# Substitutions in a minibinder against a Gemmobacter ABM domain-containing protein

The target was an ABM domain-containing protein from Gemmobacter.

Target sequence: MTILKAILGSMLLMAPADAMAGNGGGAPGGVLELVRFRLVAGHDEGVFLAAAKGTEGLLAAQAGFVSRRLVSDGKGGWLDMVEWSSLDAAQRGAEQVMAEAAFAPFMAMIDPASVQMEHLPIRWQMGD

Starting binder sequence: QDDETLRYLIRMFRALLRMLIRMIRRGASEGDEEEFEEVLDMAIETLPAIREQLREMRRRRRRRRRRR

Folding the sequences together gives this model.
């Protein structure tokens, strides 16, 4: 993808000193970040999934990142669900990640007219 | 909320604008013109999305104001 090469060639990439994967399930005070969207017309879903996976390191490096799921409804609708340890972490994480050049290939496939975003406090959860 | 979607779109526009600026600073090179236009088109598309989000916020504020 020519856009990805231009981004990487123009930014001085700083290696993270300490990249931590998300630690277990959500703590009290956690939030779900929900971003609903459709893709720009003509984009292949496999290419989109590869671009989304390419952002894994950026999100995992953010303080307060817990987990992420990218889901679809089979009708062209998508939902990017990110669990953060707090609303502050979610807002700081979004600002930092979206400023990174490596995030742009994923973002460039999202139809901006379709975007709906919200943060919902987690009131209860369970899991294995 | 409405503000969160607007903030996301503004961040998207800012990121695209940063890419355009970096491409300009790198200097004009043959073969990069198509790449520049692709990024520019995407940045242009975020502006009507931002405007529509502002209109949605104004509609919701008017509905809340009518209750008072």
């Amino acid at each position: 993808m020519t856009i990805l090469k231009a981004i990487l060639g123009s930014m001085l990439l700083m290696a993270p000193a300490d990249a931590m994967a998300g630690n277990g399930g959500g703590a009290p005070g956690g939030v779900l970040e929900l971003v609903r969207f459709r893709l720009v017309a003509g984009h292949d879903e496999g290419v989109f999934l590869a671009a989304a996976k390419g952002t894994e390191g950026l999100l995992a490096a953010q303080a307060g990142f817990v987990s992420r799921r990218l889901v679809s409804d089979g009708k062209g609708g998508w939902l990017d669900m990110v669990e953060w340890s707090s609303l502050d972490a979610a807002q700081r994480g979004a600002e930092q990640v979206m400023a990174e050049a490596a995030f742009a290939p994923f973002m460039a496939m999202i139809d901006p007219a379709s975007v709906q975003m919200e943060h919902l406090p987690i009131r209860w959860q369970m899991g294995d | 909320q409405d503000d969160e979607t607007l903030r996301y779109l503004i961040r998207m526009f800012r990121a695209l604008l940063r890419m355009l600026i970096r491409m300009i600073r790198r200097g004009a090179s043959e073969g990069d013109e198509e790449e520049f236009e692709e990024v520019l088109d995407m940045a242009i598309e975020t502006l009507p999305a931002i405007r529509e989000q502002l209109r949605e916020m104004r509609r919701r504020r008017r509905r809340r104001r009518r209750r008072r």

All structures, and all judgments of whether binding rose, fell or held steady, were computed rather than measured.

## Trial 1: Met12→Ile + Ala15→Tyr + Met42→Leu

In the binder's first helix, Met12 touched target Met107 and Ile110, and Ala15 touched Met107. Met42, in its second helix, met target Ala108. The variant strongly underperformed the starting design in silico. It could not be placed reliably on the target, possibly because branched isoleucine or bulky tyrosine fitted poorly around Met107.

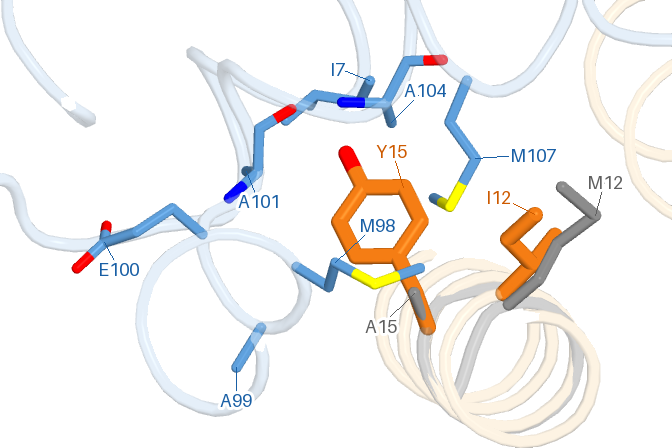
Ala15→Tyr and Met12→Ile, superposed on the starting pose near target Met98, Ala104 and Met107, with old side chains gray, new ones orange and target residues blue. The close-ups each come from a single predicted structure, whose polar contacts are dashed; the discussion ignores those that don't recur across predictions.

## Trial 2: Tyr8→Phe + Ala15→Leu

Binder Tyr8 lay against target Val35, Met98, Val115 and Met117, while Ala15 reached only Met107. The pair was predicted to be beneficial and became the parent sequence.

The binder shifted, losing the hydrogen bond from its Glu4 to the target Glu118 backbone. Phe8 added target Met107 to its contacts, and Leu15 spanned Met98, Phe103, Ala104 and Met107. Dropping a hydroxyl and enlarging the alanine plausibly suited this nonpolar surface, although their contributions were not separated.

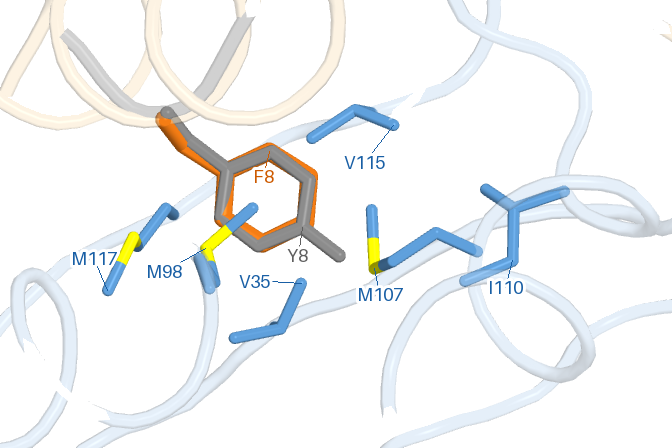
Tyr8→Phe among target Val35, Met98, Met107, Val115 and Met117.

## Trial 3: Glu4→Gln + Glu38→Arg

Binder Glu4 rested on target Met117, Glu118 and His119, hydrogen-bonding to the histidine's backbone and side chain. Glu38 had no persistent target contact. The calculation rated the change neutral, and the parent was kept. Gln4 still touched target Met117 and His119 but lost the hydrogen bonds, suggesting that they were dispensable here.

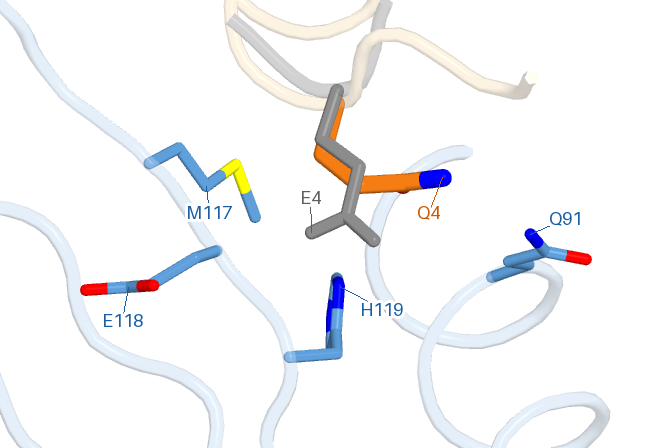
Glu4→Gln beside target Met117, Glu118 and His119.

## Trial 4: Arg11→Leu + Val39→Ala + Ala43→Thr

Binder Arg11 formed a salt bridge with target Glu95 and lay against Met98. Val39 and Ala43, in the second helix, made no lasting target contact. This variant outperformed the parent in silico and replaced it.

Leu11 kept the packing against target Glu95 and Met98. Binder Arg14 lost its salt bridge to Glu95, but Arg7 formed one and also hydrogen-bonded to the target Gln91 backbone. Leucine may have covered Met98 while leaving the charge pairing to Arg7, though the other substitutions could have contributed.

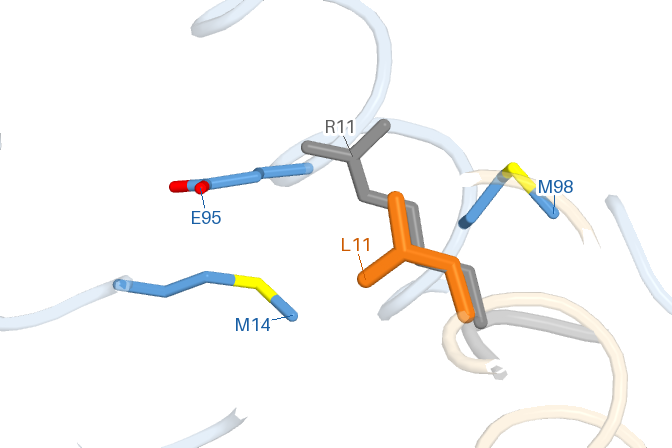
Arg11→Leu near target Glu95 and Met98, with the earlier binder superposed on the new pose.

## Trial 5: Leu9→Asp + Leu11→Phe

Binder Leu9 contacted target Pro112 and Val115, and Leu11 contacted Glu95 and Met98. By the model, the variant was far less likely to bind, and it was discarded. No dependable pose emerged. A carboxylate against proline and valine would be costly to bury, and the larger ring at position 11 may also have interfered.

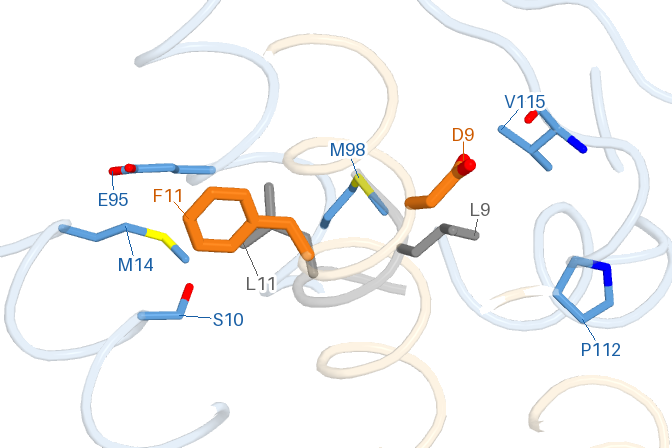
Leu11→Phe and Leu9→Asp, superposed on the parent pose near target Glu95, Met98, Pro112 and Val115.

## Trial 6: Met12→Val + Arg14→Lys + Met19→Leu

Binder Met12 reached target Met107, Ile110 and Pro112. Arg14 only grazed Glu95, Met98 and Ala99, and Met19 touched Ala104. The calculation strongly disfavored the combination.

In a shifted pose, Val12 touched only target Met98 and Met107, while Lys14 and Leu19 held no contact. Binder Arg7 also lost its bonds to target Gln91 and Glu95. Valine was probably too short to replace methionine's reach.

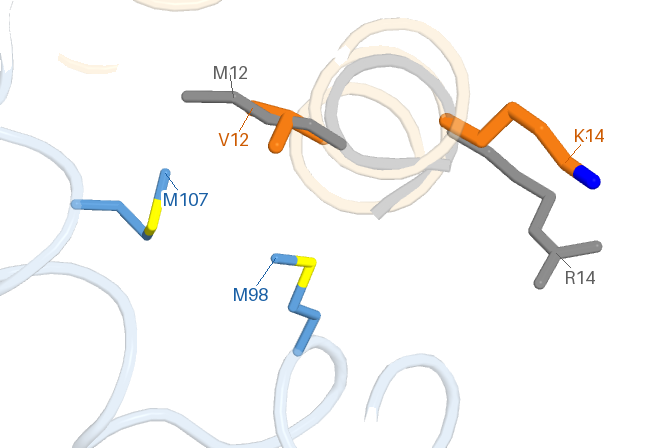
Met12→Val and Arg14→Lys near target Met98 and Met107, with the parent superposed on the new pose.

## Trial 7: Leu11→Ile + Phe13→Thr + Leu47→Ala

Of these binder residues, only Leu11 consistently touched the target, at Glu95 and Met98. The substitutions were predicted to be highly deleterious.

Ile11 retained only target Met98, while binder Phe8 lost that residue and Arg7 lost its hydrogen bond to target Gln91. Threonine and isoleucine suit helices less well than leucine, and shrinking Phe13 and Leu47 may have loosened the binder's own packing.

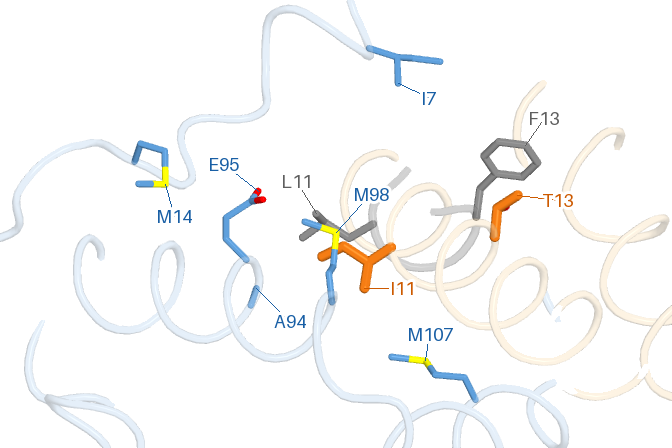
Leu11→Ile and Phe13→Thr near target Ala94, Glu95, Met98 and Met107.

## Trial 8: Phe13→Leu + Leu47→Ala

Neither binder residue had a stable contact with the target. The variant underperformed in silico, though less severely than the previous one. The interface contacts were unchanged and offered no explanation. The smaller side chains may have given the binder's helices less support.

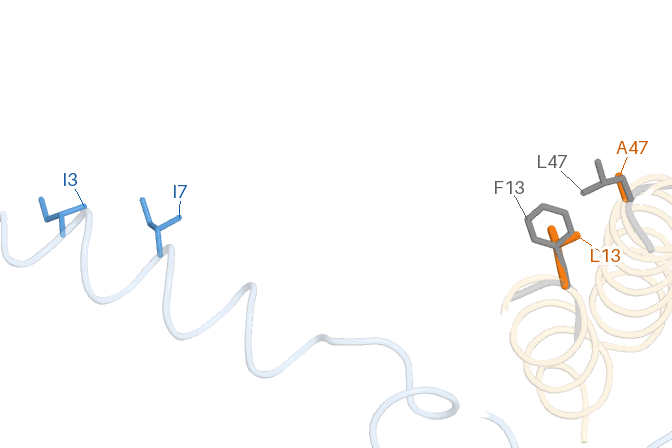
Phe13→Leu and Leu47→Ala with target Ile3 and Ile7.

## Trial 9: Thr5→Gln + Leu16→Trp + Arg22→Phe

Binder Thr5 touched target Val115 and hydrogen-bonded to the Met117 backbone. Leu16 met target Ala108, and Arg22 met Ala101. The model judged this variant less likely to bind, so the parent stood.

Gln5 bonded to the target backbone at Val115 and Met117, Trp16 covered Ala104, Met107 and Ala108, and Phe22 reached Ser10. However, the binder moved, and its Leu9 left target Pro112 and Val115. The new contacts apparently did not compensate for that loss.

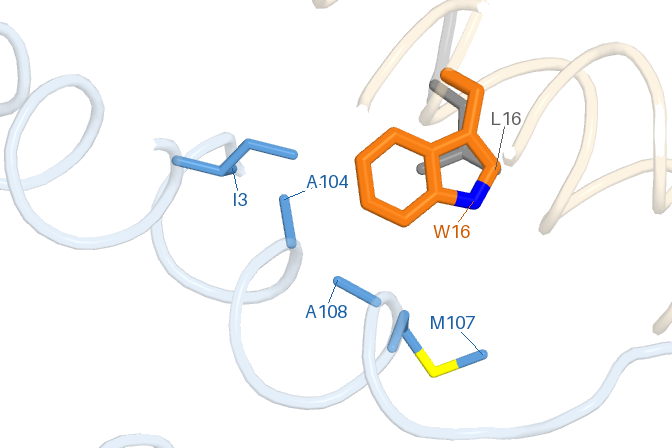
Leu16→Trp near target Ala104, Met107 and Ala108, with the parent superposed on the new pose.

## Trial 10: Phe36→Tyr + Ile44→Glu

Phe36 and Ile44 sat in the binder's second helix without regular target contacts. The pair was disfavored by the calculation and dropped.

Neither new residue engaged the target. Binder Leu11 gained target Ala94 and Leu16 gained Met107, but Met42 lost Ala108 and Pro112. Exchanging a nonpolar residue for a charged one may have disturbed the seating of the second helix.

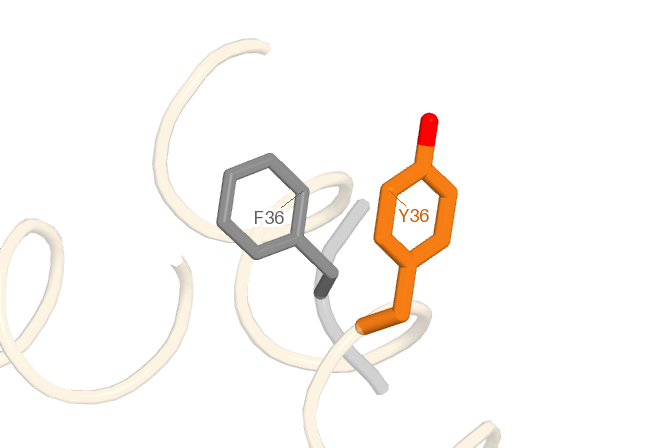
Phe36→Tyr, with no target residue close enough to be drawn.

## Trial 11: Arg7→Phe + Leu16→Ile + Leu47→Lys

Binder Arg7 paired with target Glu95 and bonded to the Gln91 backbone. Leu16 touched target Ala108, whereas Leu47 had no regular partner on the target. The variant fell far below the parent in silico, and its placement was uncertain. Phenylalanine could not reproduce arginine's polar bonds, a plausible cause that was not separated from the other substitutions.

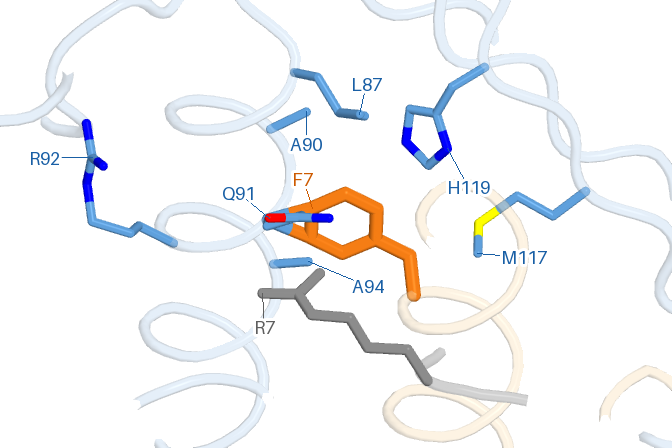
Arg7→Phe near target Gln91, Ala94, Met117 and His119.

## Trial 12: Phe36→Tyr + Pro48→Ile + Arg51→Lys

These second-helix binder residues all lacked sustained target contacts. The calculation favored the variant, which became the parent sequence.

The new residues also stayed off the target. Binder Leu11 gained target Ala94, but that had also occurred in the disfavored trial 10, so contacts did not explain the result. Removing a helix-disrupting proline may have steadied the binder. Tyr36, present in both trials, could not account for their difference.

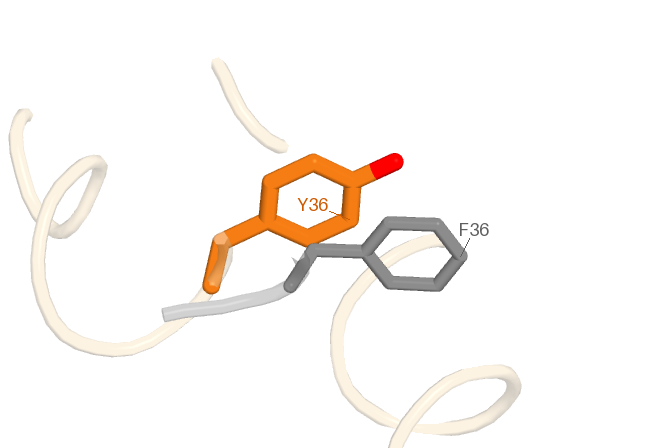
Phe36→Tyr, with no target residue within drawing range.

## Trial 13: Glu4→Gln + Thr5→Phe + Ile10→Trp

Binder Glu4 hydrogen-bonded to target His119, and Thr5 to the Met117 backbone while touching Val115. Ile10 made no steady contact. The predicted effect was strongly deleterious, and no reliable complex was obtained. Because Gln4 had been tolerated in trial 3, the large aromatics were likelier causes, particularly Phe5, which could not replace threonine's hydrogen bond.

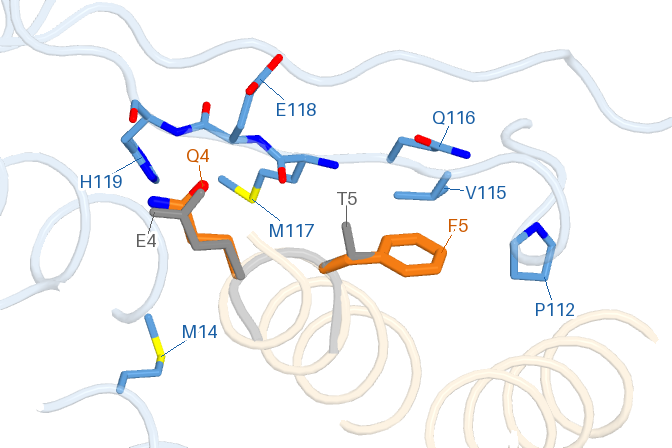
Glu4→Gln and Thr5→Phe, superposed on the parent pose near target Val115, Met117 and His119.

## Trial 14: Asp3→Glu + Phe8→Tyr + Thr46→Ala

Binder Phe8 sat among target Val35, Met98, Met107, Val115 and Met117. Thr46 touched Pro112, and Asp3 had no lasting contact. Binding became much less likely by the model, which found no convincing pose. The starting design had docked with Tyr8, so the hydroxyl alone seemed an incomplete explanation, and reduced packing on target Pro112 may have contributed.

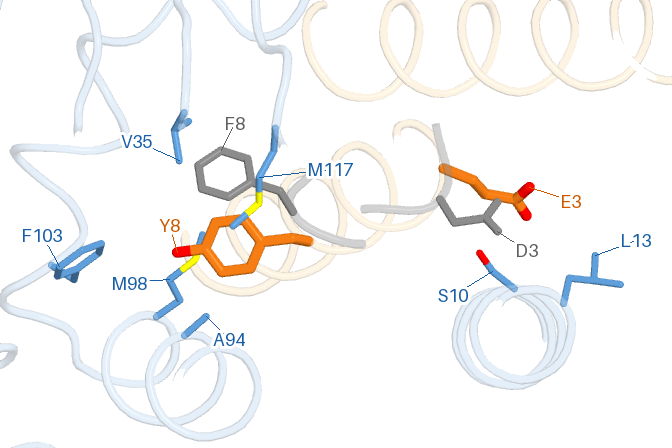
Phe8→Tyr and Asp3→Glu, superposed on the parent pose near target Val35, Met98, Phe103 and Met117.

## Trial 15: Gln1→Ser + Asp3→Glu + Met19→Glu

Gln1, in the binder's N-terminal loop, brushed target Gln116, Met117 and Glu118. Asp3 stayed clear of the target, and Met19 touched Ala104. The substitutions were predicted to be beneficial and were carried forward.

Ser1 made a backbone-to-backbone hydrogen bond with target Met117, Glu19 touched Ala101 and Ala104, and Glu3 remained free. The smaller serine may have let the terminus approach the target strand, although no substitution was tested alone.

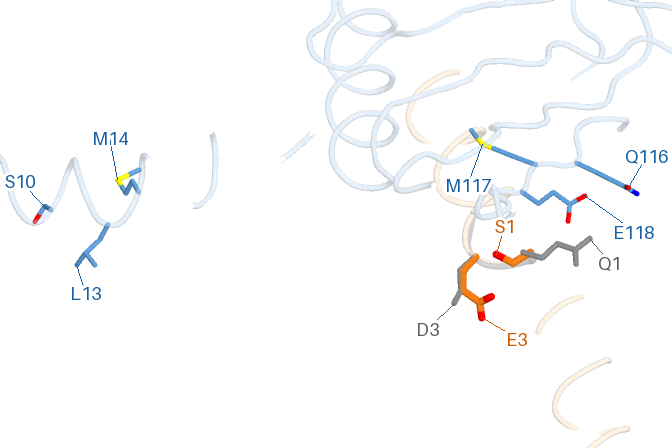
Gln1→Ser and Asp3→Glu near target Gln116, Met117 and Glu118.

## Trial 16: Met42→Ala + Leu47→Val + Arg66→Leu

Binder Met42 lay against target Val40 and Ala108, while Leu47 and Arg66 had no persistent target partners. This variant underperformed the parent in silico and was not kept. None of the new residues engaged the target. Alanine presumably lacked methionine's reach, and Val47 may have altered the binder's internal packing.

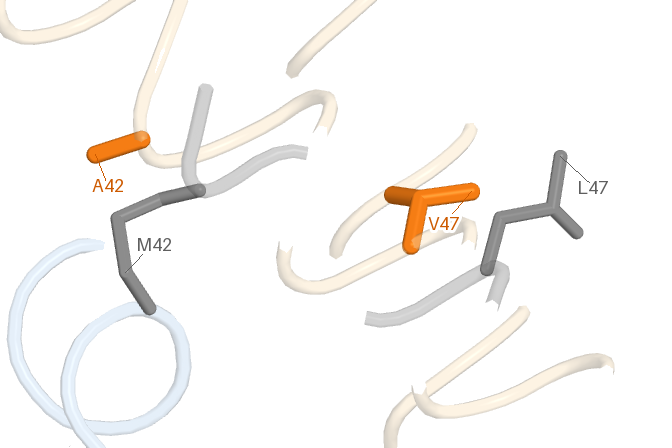
Met42→Ala and Leu47→Val, with the parent superposed on the new pose and no target residue close enough to be drawn.

## Trial 17: Phe8→Tyr + Met12→Lys + Thr43→Val

Binder Phe8 occupied the nonpolar patch that includes target Met98, and Met12 touched Met107, Ile110 and Pro112. Thr43 had no stable contact. The calculation disfavored the variant, leaving the parent unchanged.

Tyr8 lost target Met98, and binder Met42 lost target Val40. Lys12 kept methionine's contacts and added hydrogen bonds to the Met107 and Ile110 backbones. These apparently did not repay the cost of placing a charge and a hydroxyl on a nonpolar surface.

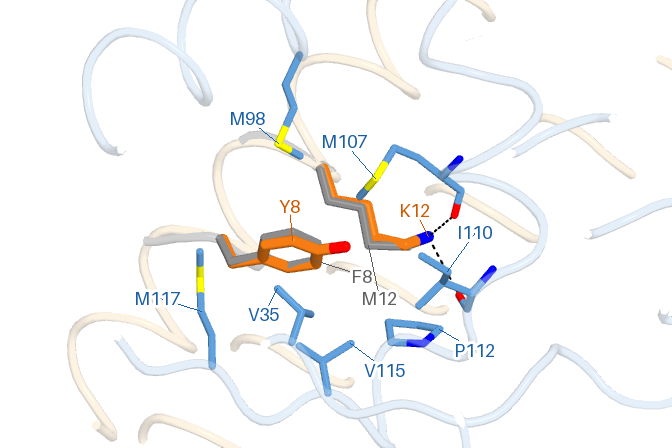
Phe8→Tyr and Met12→Lys near target Val35, Met98, Met107, Ile110 and Pro112.

## Final design and target preferences

The best design came from trial 15 and combined the substitutions of trials 2, 4, 12 and 15. It far outperformed the starting design in silico, with a confidently modelled interface.

Final binder sequence: SDEETLRFLILMFRLLLRELIRMIRRGASEGDEEEYEEALDMTIETLIAIKEQLREMRRRRRRRRRRR

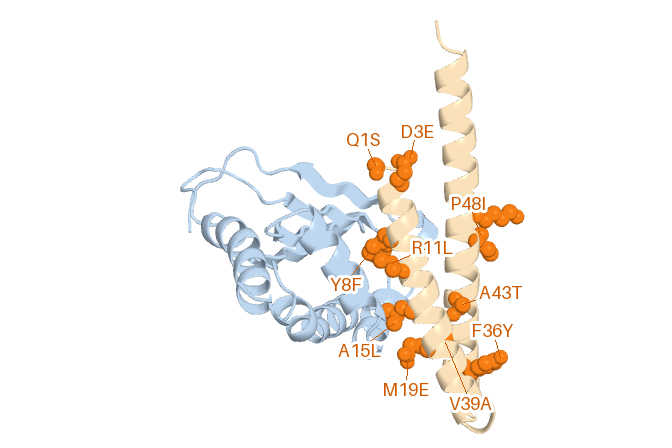
The final complex, with the target pale blue, the binder pale orange and side chains that differ from the start as orange spheres.

The predictions favored a nonpolar face on the binder's first helix, with Phe8 in the target patch of Val35, Met98, Met107, Val115 and Met117. Binder leucines at 9, 11, 15 and 16 covered the surrounding surface, and the long, uncharged Met12 reached target Ile110 and Pro112. From the second helix, binder Met42 met target Val40 and Ala108, while Thr46 and Ala49 met Pro112.

The favored polar contacts lay at the edges. Binder Arg7 engaged target Gln91 and Glu95, Ser1 and Thr5 bonded to the Met117 backbone, and Arg18 bonded to the Ala99 backbone. Binder position 4 accepted glutamate or glutamine.

The predictions argued against charges at binder positions 9 and 12, branched residues at 12, a hydroxyl at 8, and aromatics at 5, 7, 11, 15 and 16. They also disfavored shrinking Met42 or replacing Phe13 and Leu47, which may support the fold. Because substitutions were always made in groups, each single-position preference remained an inference.